Interviewer: The target is dihydrofolate reductase: MKLKLIYARAANGVIGLNNQMPWHLPEDLAHFKRTTLGCPVLMGRKTWESIPAKFRPLPGRANLVITRQLNWHAEGALVVHSLEEGLSLALAHCPEGKDLWVMGGAEIYAQAASIAEEAVVTEIDATFEGDAFAPTLGATWHEVSRESHVSTTGLKYSFVTYRQTL

The starting binder is an antibody Fv, numbered sequentially along each chain: VH: EVQLVESGGGLVQPGGSLRLSCAASGFTFSDSEMNWVRQAPGKGLEWVGQIYQKANKYTTHYAESVKGRFTISRDDSKNSLYLQMNSLKTEDTAVYYCARGSLLDESIFYWGQGTTVTVSS VL: DIVMTQTPLSLSVTPGQPASISCKSSQSLLKFRLFATFNWVLQKPGQSPQRLIYEISNRDSGVPDRFSGSGSGTDFTLKISRVEAEDVGVYYCMQNTEELTFGQGTKLEIK

Predicted structure:
């Protein structure tokens, strides 16, 4: 089991505004589903709460929620209190040949970026106003693939894979 | 293909009761939020209520106009949705539609052809 | 509850002319990592409601390309580039991001 990141970001690094996406990009939503289905996913409490109740937990995936709140619980959430605890619990829920995906928010991406092996990033060729930002992928990260597209919405974007050598 | 078939409509007097059924096929019923929607003659679409899937503990919600009089239930083993209507009023006269709510990975909303309920003296 | 407000409520159009219907939601329908569950529905005279546009902008099977949907967050639009006689009926916007709610309907008639 490997630890991997998945996110979409604007050209200016924005990933969200007021716990919502600032863009409509259906191709990225489909890409997220294809990439994470059958895998455990790890998210912060705010990301969990941004999903409407009827769609929680995300189906076909073990939903791990990291929070500092010791008494926080939610139906369908596997609650953890540290990234280390999340990795340990995910092993019990990860099918052979599958990996753990960090799906947000900004604080959880920042914590995981130092130890993650891959980042699957949708890079949107536009700027957006936002209050949450993608992690800085440092000098140990390198691009391994890029697929550039134009959305049916007119947005230009690329599906990019980065790997980290530690 | 997704199919939703409503049944059990008919003529009933005010204060009476009626039970509607909806048979579902072509999708995983147990994963789906289910709704009842109605349309009175010459009027717009009105949401009646919903029942969530098993993962959300089958929680129900109702429009204020029917709360306390109508009860939604489901049987996942029979792929069936039910609407128990009690203390019926003339304003409950409508075509009643069974509707599947959107899924996380499928944003398409489905409903059936409806069943007619007439409440009159 | 998310309130859906349609304008206009009635539209009278000469055949061949464009038509536009607006729908506003009381809160954003764009949720993190979710498809927008905003739809347009057409009820032709004497018929049950039929899907027209799903997920803001996708035409359902068999819907002519003169129909287009667009929108963002809270503001959504249905356009008919060239109205035909078969387009008469009542158009509803609806959302199911949360509990299902409908707009009031827009009746389209031919002049």
């Amino acid at each position: 089991m490997k630890l991997k990141l998945i996110y979409a970001r604007a050209a200016n690094g924005v990933i969200g505004l007021n716990n919502q996406m600032p863009w409509h990009l259906p191709e990225d939503l489909a890409h997220f589903k294809r990439t994470t289905l059958g895998c455990p996913v790890l998210m912060g409490r705010k990301t969990w709460e941004s999903i409407p109740a009827k769609f929680r937990p995300l189906p076909g995936r073990a939903n791990l929620v990291i929070t500092r709140q010791l008494n926080w619980h939610a139906e369908g959430a596997l609650v953890v209190h540290s990234l280390e605890e999340g990795l340990s619990l995910a092993l019990a829920h990860c099918p052979e040949g599958k990996d753990l995906w960090v799906m947000g928010g900004a604080e959880i991406y920042a914590q995981a970026a130092s130890i993650a092996e891959e980042a699957v990033v949708t890079e949107i060729d536009a700027t957006f106003e936002g209050d949450a930002f993608a992690p800085t992928l440092g000098a140990t990260w390198h691009e391994v693939s890029r697929e550039s597209h134009v959305s049916t919405t007119g947005l230009k974007y690329s599906f990019v894979t980065y790997r980290q050598t530690l | 293909e997704v199919q939703l078939v409503e049944s059990g409509g008919g003529l009933v007097q005010p204060g009476g009761s009626l039970r509607l059924s909806c048979a579902a096929s072509g999708f995983t019923f147990s994963d789906s939020e289910m709704n009842w929607v109605r349309q009175a003659p010459g009027k717009g679409l009105e949401w009646v209520g919903q029942i969530y899937q098993k993962a959300n503990k089958y929680t129900t919600h109702y429009a204020e106009s029917v709360k306390g009089r109508f009860t939604i239930s489901r049987d996942d083993s029979k792929n069936s949705l039910y609407l128990q209507m009690n203390s019926l009023k003339t304003e409950d006269t409508a075509v009643y539609y069974c509707a599947r709510g959107s899924l996380l990975d499928e944003s398409i909303f489905y409903w059936g052809q409806g069943t007619t309920v007439t409440v009159s003296s | 509850d998310i309130v859906m407000t349609q304008t206009p409520l009635s539209l009278s159009v000469t055949p061949g002319q464009p038509a536009s219907i607006s729908c506003k939601s009381s809160q954003s329908l764009l949720k993190f990592r979710l498809f927008a569950t905003f739809n347009w529905v057409l009820q032709k005279p004497g018929q049950s409601p039929q899907r027209l546009i799903y997920e803001i902008s996708n035409r359902d099977s068999g819907v002519p390309d003169r129909f287009s949907g667009s929108g963002s967050g809270t503001d959504f639009t249905l356009k008919i580039s060239r109205v035909e006689a078969e387009d008469v009926g009542v158009y509803y916007c609806m959302q199911n991001t949360e509990e299902l709610t409908f707009g009031q309907g827009t009746k389209l008639e031919i002049k």

Where do they meet?

Designer: CDR-L1 of VL lies against a largely hydrophobic site that includes target M21, L29, F32, P52 and F55. Nearby, VH E33 and D105 form salt bridges with target K54 and K33, respectively. All structures and binding outcomes here are computed, not measured.

Interviewer: I'm curious whether VL L34I holds the target more firmly than the starting design does.

Designer: Yes, it is predicted to bind more firmly, and it becomes the parent sequence. Both side chains rest against target P52 and F55. Isoleucine branches closer to the backbone and may fit that surface better, though the unchanged contacts don't explain the gain.

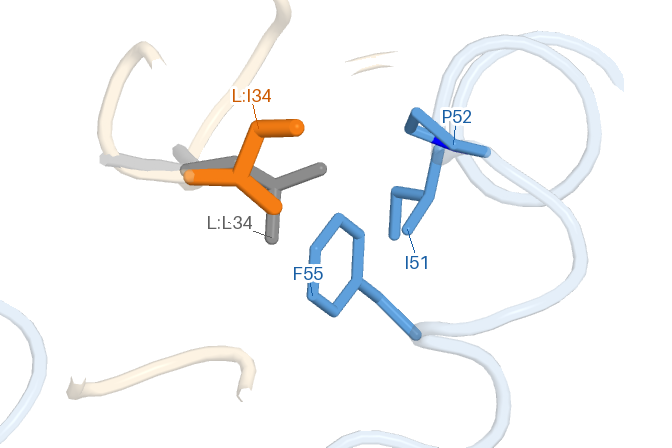
VL L34I beside target I51, P52 and F55, with the old side chain gray, the new one orange and target residues blue. These views use one predicted model apiece and draw its polar contacts as dashes; the discussion ignores those that don't recur across predictions.

Interviewer: What's the binding outcome of VH L103F and L104T with VL F35W and I56N?

Designer: A large predicted reduction. In the parent sequence, VH L103 grazes target F55, and VH L104 lies against target F55, L58 and P59. VL F35 meets target P26 and L29, and VL I56 meets target H24. The mutant cannot be placed reliably, so crowding by larger rings and lost hydrophobic contact are only possibilities.

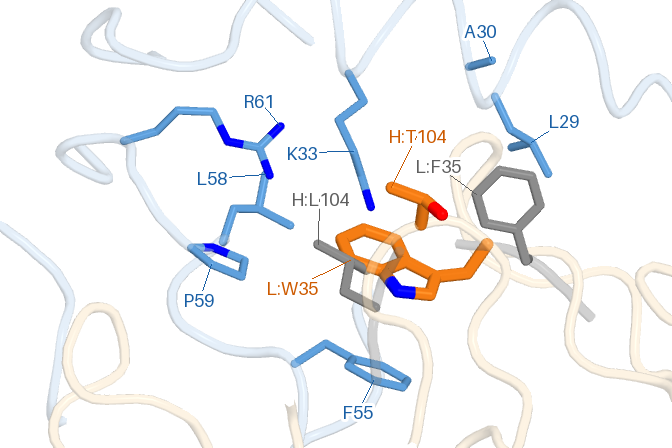
VL F35W and VH L104T with target L29, F55, L58 and P59.

Interviewer: True or false: VL T97S would boost affinity.

Designer: False; predicted affinity drops sharply. This CDR-L3 threonine only brushes target P52, K54 and F55. Serine removes a methyl group and leaves no dependable pose, which such light contacts don't explain.

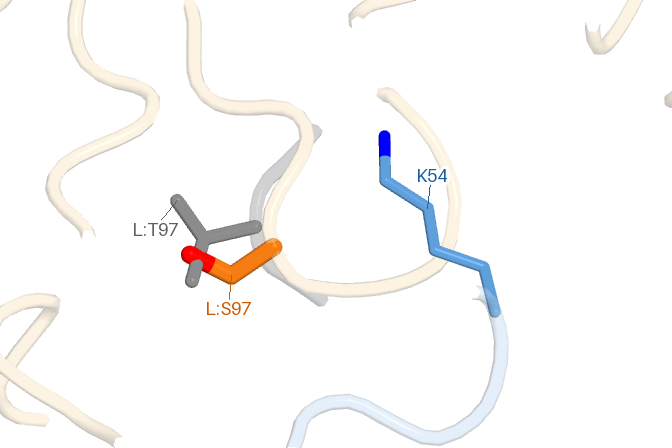
VL T97S near target K54.

Interviewer: Does VL R33P leave the target more firmly bound?

Designer: Yes, far more firmly in the prediction, and it is carried forward. Arginine makes a salt bridge with target D28, hydrogen-bonds to the backbone of target I6 and touches target F32. Proline gives up the polar bonds and sits against target F32, I51 and L58. Alongside it, VL F32 trades target T47 for target L29 and F32, and VL I34 gains target I51. A compact, rigid residue probably seats the loop better in this hydrophobic pocket.

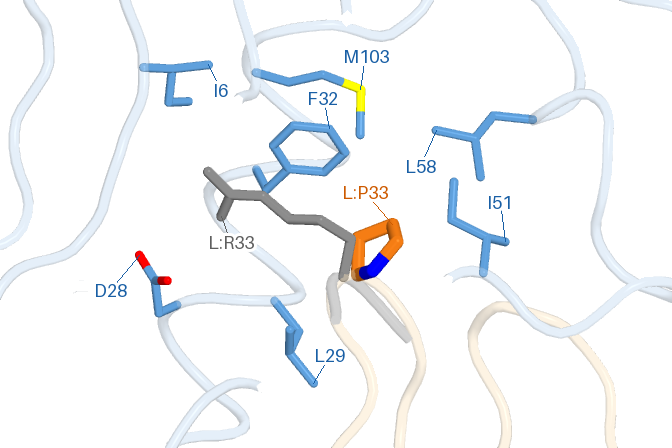
VL R33P among target I6, D28, F32, I51 and L58.

Interviewer: What comes of VL N96D?

Designer: No meaningful shift in predicted binding, so the parent sequence stays. Aspartate keeps the backbone hydrogen bond to target K54 and adds a salt bridge, while VH L104 gains target L58. Losses may offset this: VL I34 leaves target I51, VL E55 leaves target H24, and VL E98 loses its backbone bond to target K54.

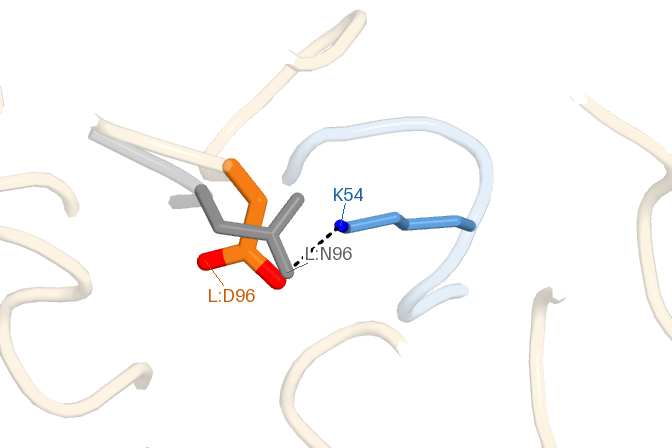
VL N96D beside target K54.

Interviewer: True or false: VH Y52Q with VL Q27Y, K31L and F32N would raise affinity.

Designer: False; computed affinity falls steeply, and the mutant's placement is uncertain. Beforehand, VH Y52 touches target K54, VL K31 touches target P52, and VL Q27 has no steady partner. VL F32 nestles among target M21, L29, F32 and M103. A small polar asparagine seems poorly suited there, but no replacement is tested alone.

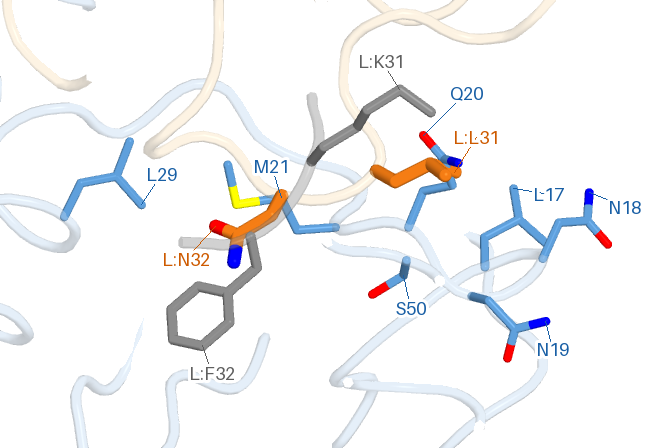
VL F32N and K31L, laid onto the earlier design's pose, near target Q20, M21, L29 and S50.

Interviewer: I wonder whether VL L30N gives a firmer hold.

Designer: No, a much weaker one is predicted. Leucine lies against target M21, W23 and H24, and its backbone hydrogen-bonds to that of target M21. The mutant has no trustworthy pose. In this version of the loop, leucine's packing may be hard to spare.

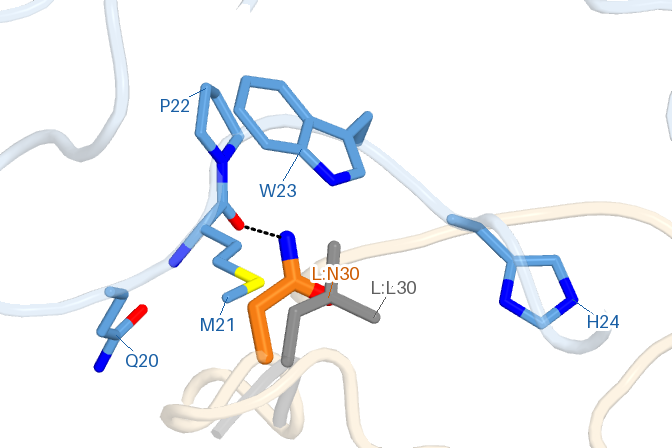
VL L30N beside target M21, W23 and H24.

Interviewer: What's the outcome of VH Y58I with VL L30N and K31F?

Designer: A predicted improvement, and all three enter the parent sequence. VL N30 exchanges leucine's contacts for a hydrogen bond to the backbone of target W23. VL F31 keeps lysine's contact with target P52 and adds target Q20. Neither residue at VH 58 steadily touches the target.

Elsewhere, VL P33 gains target M103 and VL T97 gains target P52, while VH L104 loses target F55, VL F32 loses target L29, and VL F35 loses target P26. Since VL L30N alone fares badly, context matters. The neighboring ring may support it, although VH Y58I could contribute.

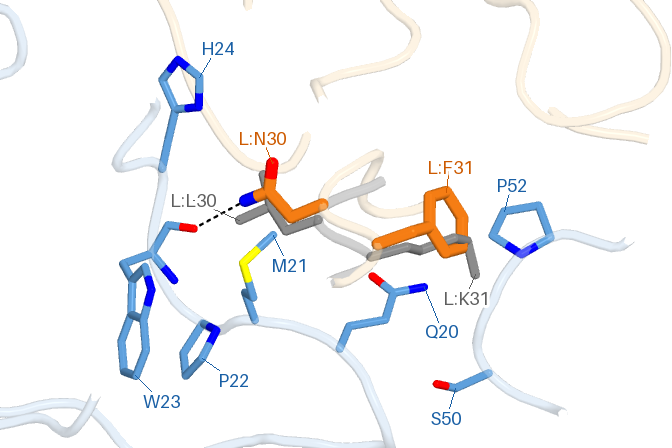
VL L30N and K31F with target Q20, M21, W23 and P52.

Interviewer: True or false: VL F31L, F32Y, I34M and E98A would increase affinity.

Designer: False; expected affinity goes far down, with no reliable pose. In the parent sequence, VL F31 meets target Q20 and P52, VL F32 meets target M21, F32 and M103, and VL I34 meets target P52 and F55. VL E98 touches target A53 and bonds to the backbone of target K54. Alanine's side chain cannot make that bond, and the reshaped CDR-L1 may fit poorly, but the effects can't be separated.

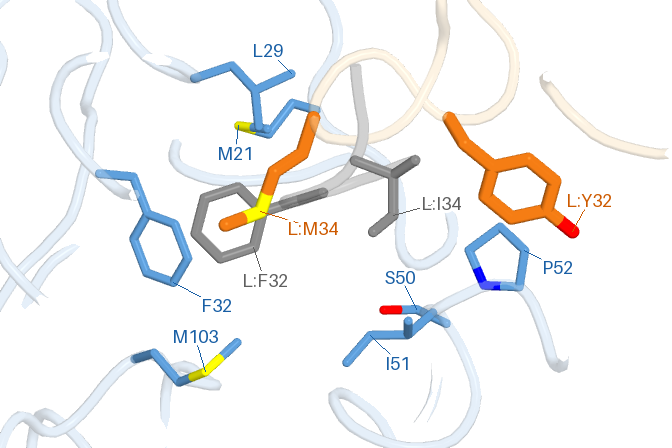
VL I34M and F32Y among target M21, F32, P52 and M103.

Interviewer: Is the target held more firmly with VH F29I and VL F32W, F35G and N96D?

Designer: Yes, modelled binding is firmer, and this becomes the parent sequence. VL W32 keeps target M21 and F32, adds target L29, and swaps packing on target M103 for a hydrogen bond to its backbone, which phenylalanine's ring cannot donate. VL F35 rests on target L29 and A30, whereas glycine only skims target M21 and L29, perhaps making room for tryptophan.

VL D96 retains the backbone bond to target K54, and VH 29 has no steady contact either way. New hydrogen bonds join VH K54 to the backbone of target F55, and the backbones of VL S28 and L29 to target Q20. No single replacement can take the credit.

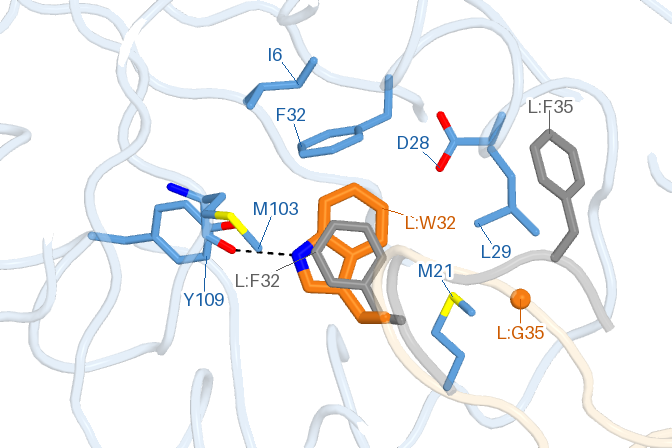
VL F32W and F35G with target M21, L29, F32 and M103.

Interviewer: How does binding respond to VH L104E with VL N30L and W32F?

Designer: No meaningful shift is predicted, so none is kept. VH 104 loses target P59 and merely grazes target F55. Leucine at VL 30 packs against target M21, W23 and H24 but lacks asparagine's bonds to target M21 and W23. VL F32 packs against target M103 instead of bonding to it. VL S28 and L29 lose bonds to target Q20, while VL E98 gains one to the backbone of target A53. Added packing may balance lost hydrogen bonding.

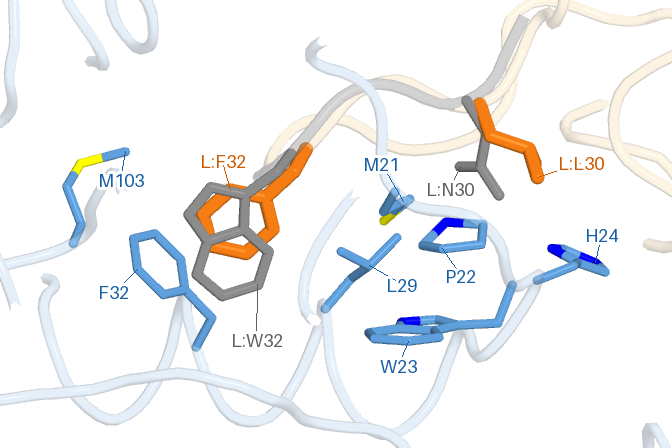
VL W32F and N30L with target M21, W23, H24 and M103.

Interviewer: True or false: VL T97S would boost affinity in this parent sequence.

Designer: False; predicted affinity stays level, and threonine remains. It rests on target P52, whereas serine only brushes target P52, K54 and F55. The same replacement is very costly in the earlier background, so the surrounding interface may now be more tolerant.

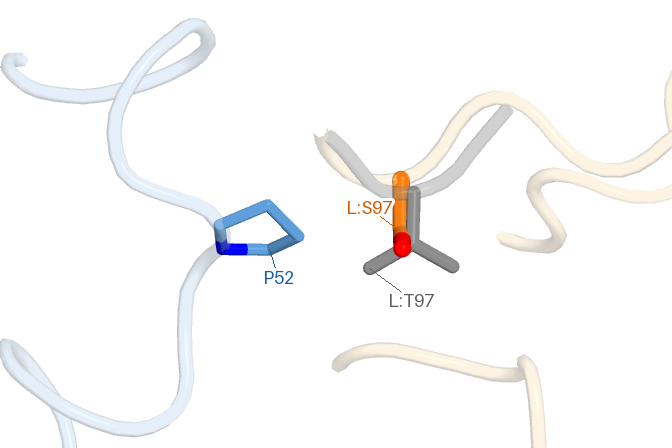
VL T97S beside target P52.

Interviewer: Do VH Y52W and K54N with VL F31N and E98V tighten the hold?

Designer: No, they are predicted to loosen it. VH K54 bonds to the backbone of target K54, F55 and P57 and lies along target R56 and P57. The shorter asparagine bonds to the backbone of target K54 and R56 without that packing. VL N31 keeps target P52 but loses target Q20. The backbones of VL L29 and N30 also release target Q20, and VL N30 bonds to target M21 through its side chain instead of its backbone.

These losses apparently outweigh new packing by VH W52 on target A53, VL V98 on target P52 and VL W32 on target M103.

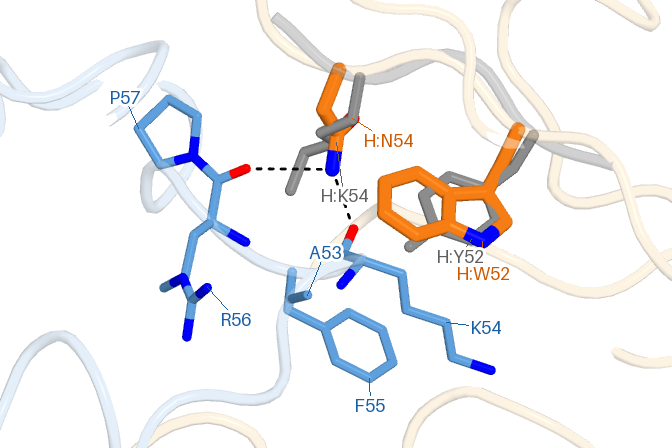
VH K54N and Y52W beside target A53, K54, F55, R56 and P57.

Interviewer: What's the outcome of VH D105E with VL S28T and F31Y?

Designer: No meaningful change in computed binding, so the parent sequence stands. VH E105 keeps the salt bridge to target R61 and still touches target K33, though without that bridge. VL T28 keeps its hydrogen bonds to target Q20 but loses the packing, and VL Y31 still spans target Q20 and P52. These conservative replacements seem to preserve enough of the chemistry.

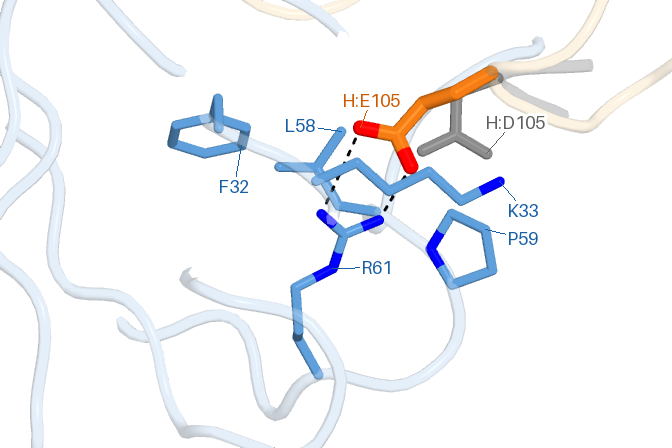
VH D105E near target K33 and R61.

Interviewer: Which design is best overall?

Designer: The one carrying VH F29I and Y58I with VL L30N, K31F, F32W, R33P, L34I, F35G and N96D. Its interface is confidently modelled, and it is predicted to bind far better than the start: VH: EVQLVESGGGLVQPGGSLRLSCAASGFTISDSEMNWVRQAPGKGLEWVGQIYQKANKITTHYAESVKGRFTISRDDSKNSLYLQMNSLKTEDTAVYYCARGSLLDESIFYWGQGTTVTVSS VL: DIVMTQTPLSLSVTPGQPASISCKSSQSLNFWPIGATFNWVLQKPGQSPQRLIYEISNRDSGVPDRFSGSGSGTDFTLKISRVEAEDVGVYYCMQDTEELTFGQGTKLEIK

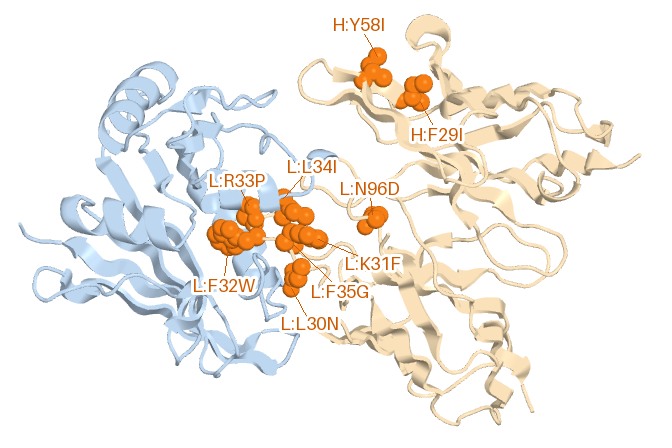
The whole final complex, with the target pale blue, the binder pale orange and side chains that differ from the start as orange spheres.

Interviewer: What does this target want from a binder?

Designer: The predictions favor a CDR-L1 shaped to the hydrophobic pocket, with aromatic rings at VL 31 and 32, proline at VL 33 and isoleucine at VL 34. VL 30 can use leucine or, in a suitable background, asparagine. Around the pocket, the favored design pairs acidic VH 33 with target K54, acidic VH 105 with target K33 and R61, and lysine at VH 54 with the target backbone.

They disfavor arginine at VL 33, despite its salt bridge. More tentatively, since the evidence comes from combined replacements, they argue against asparagine at VL 31, VL 32 or VH 54, and against extra bulk at VL 35.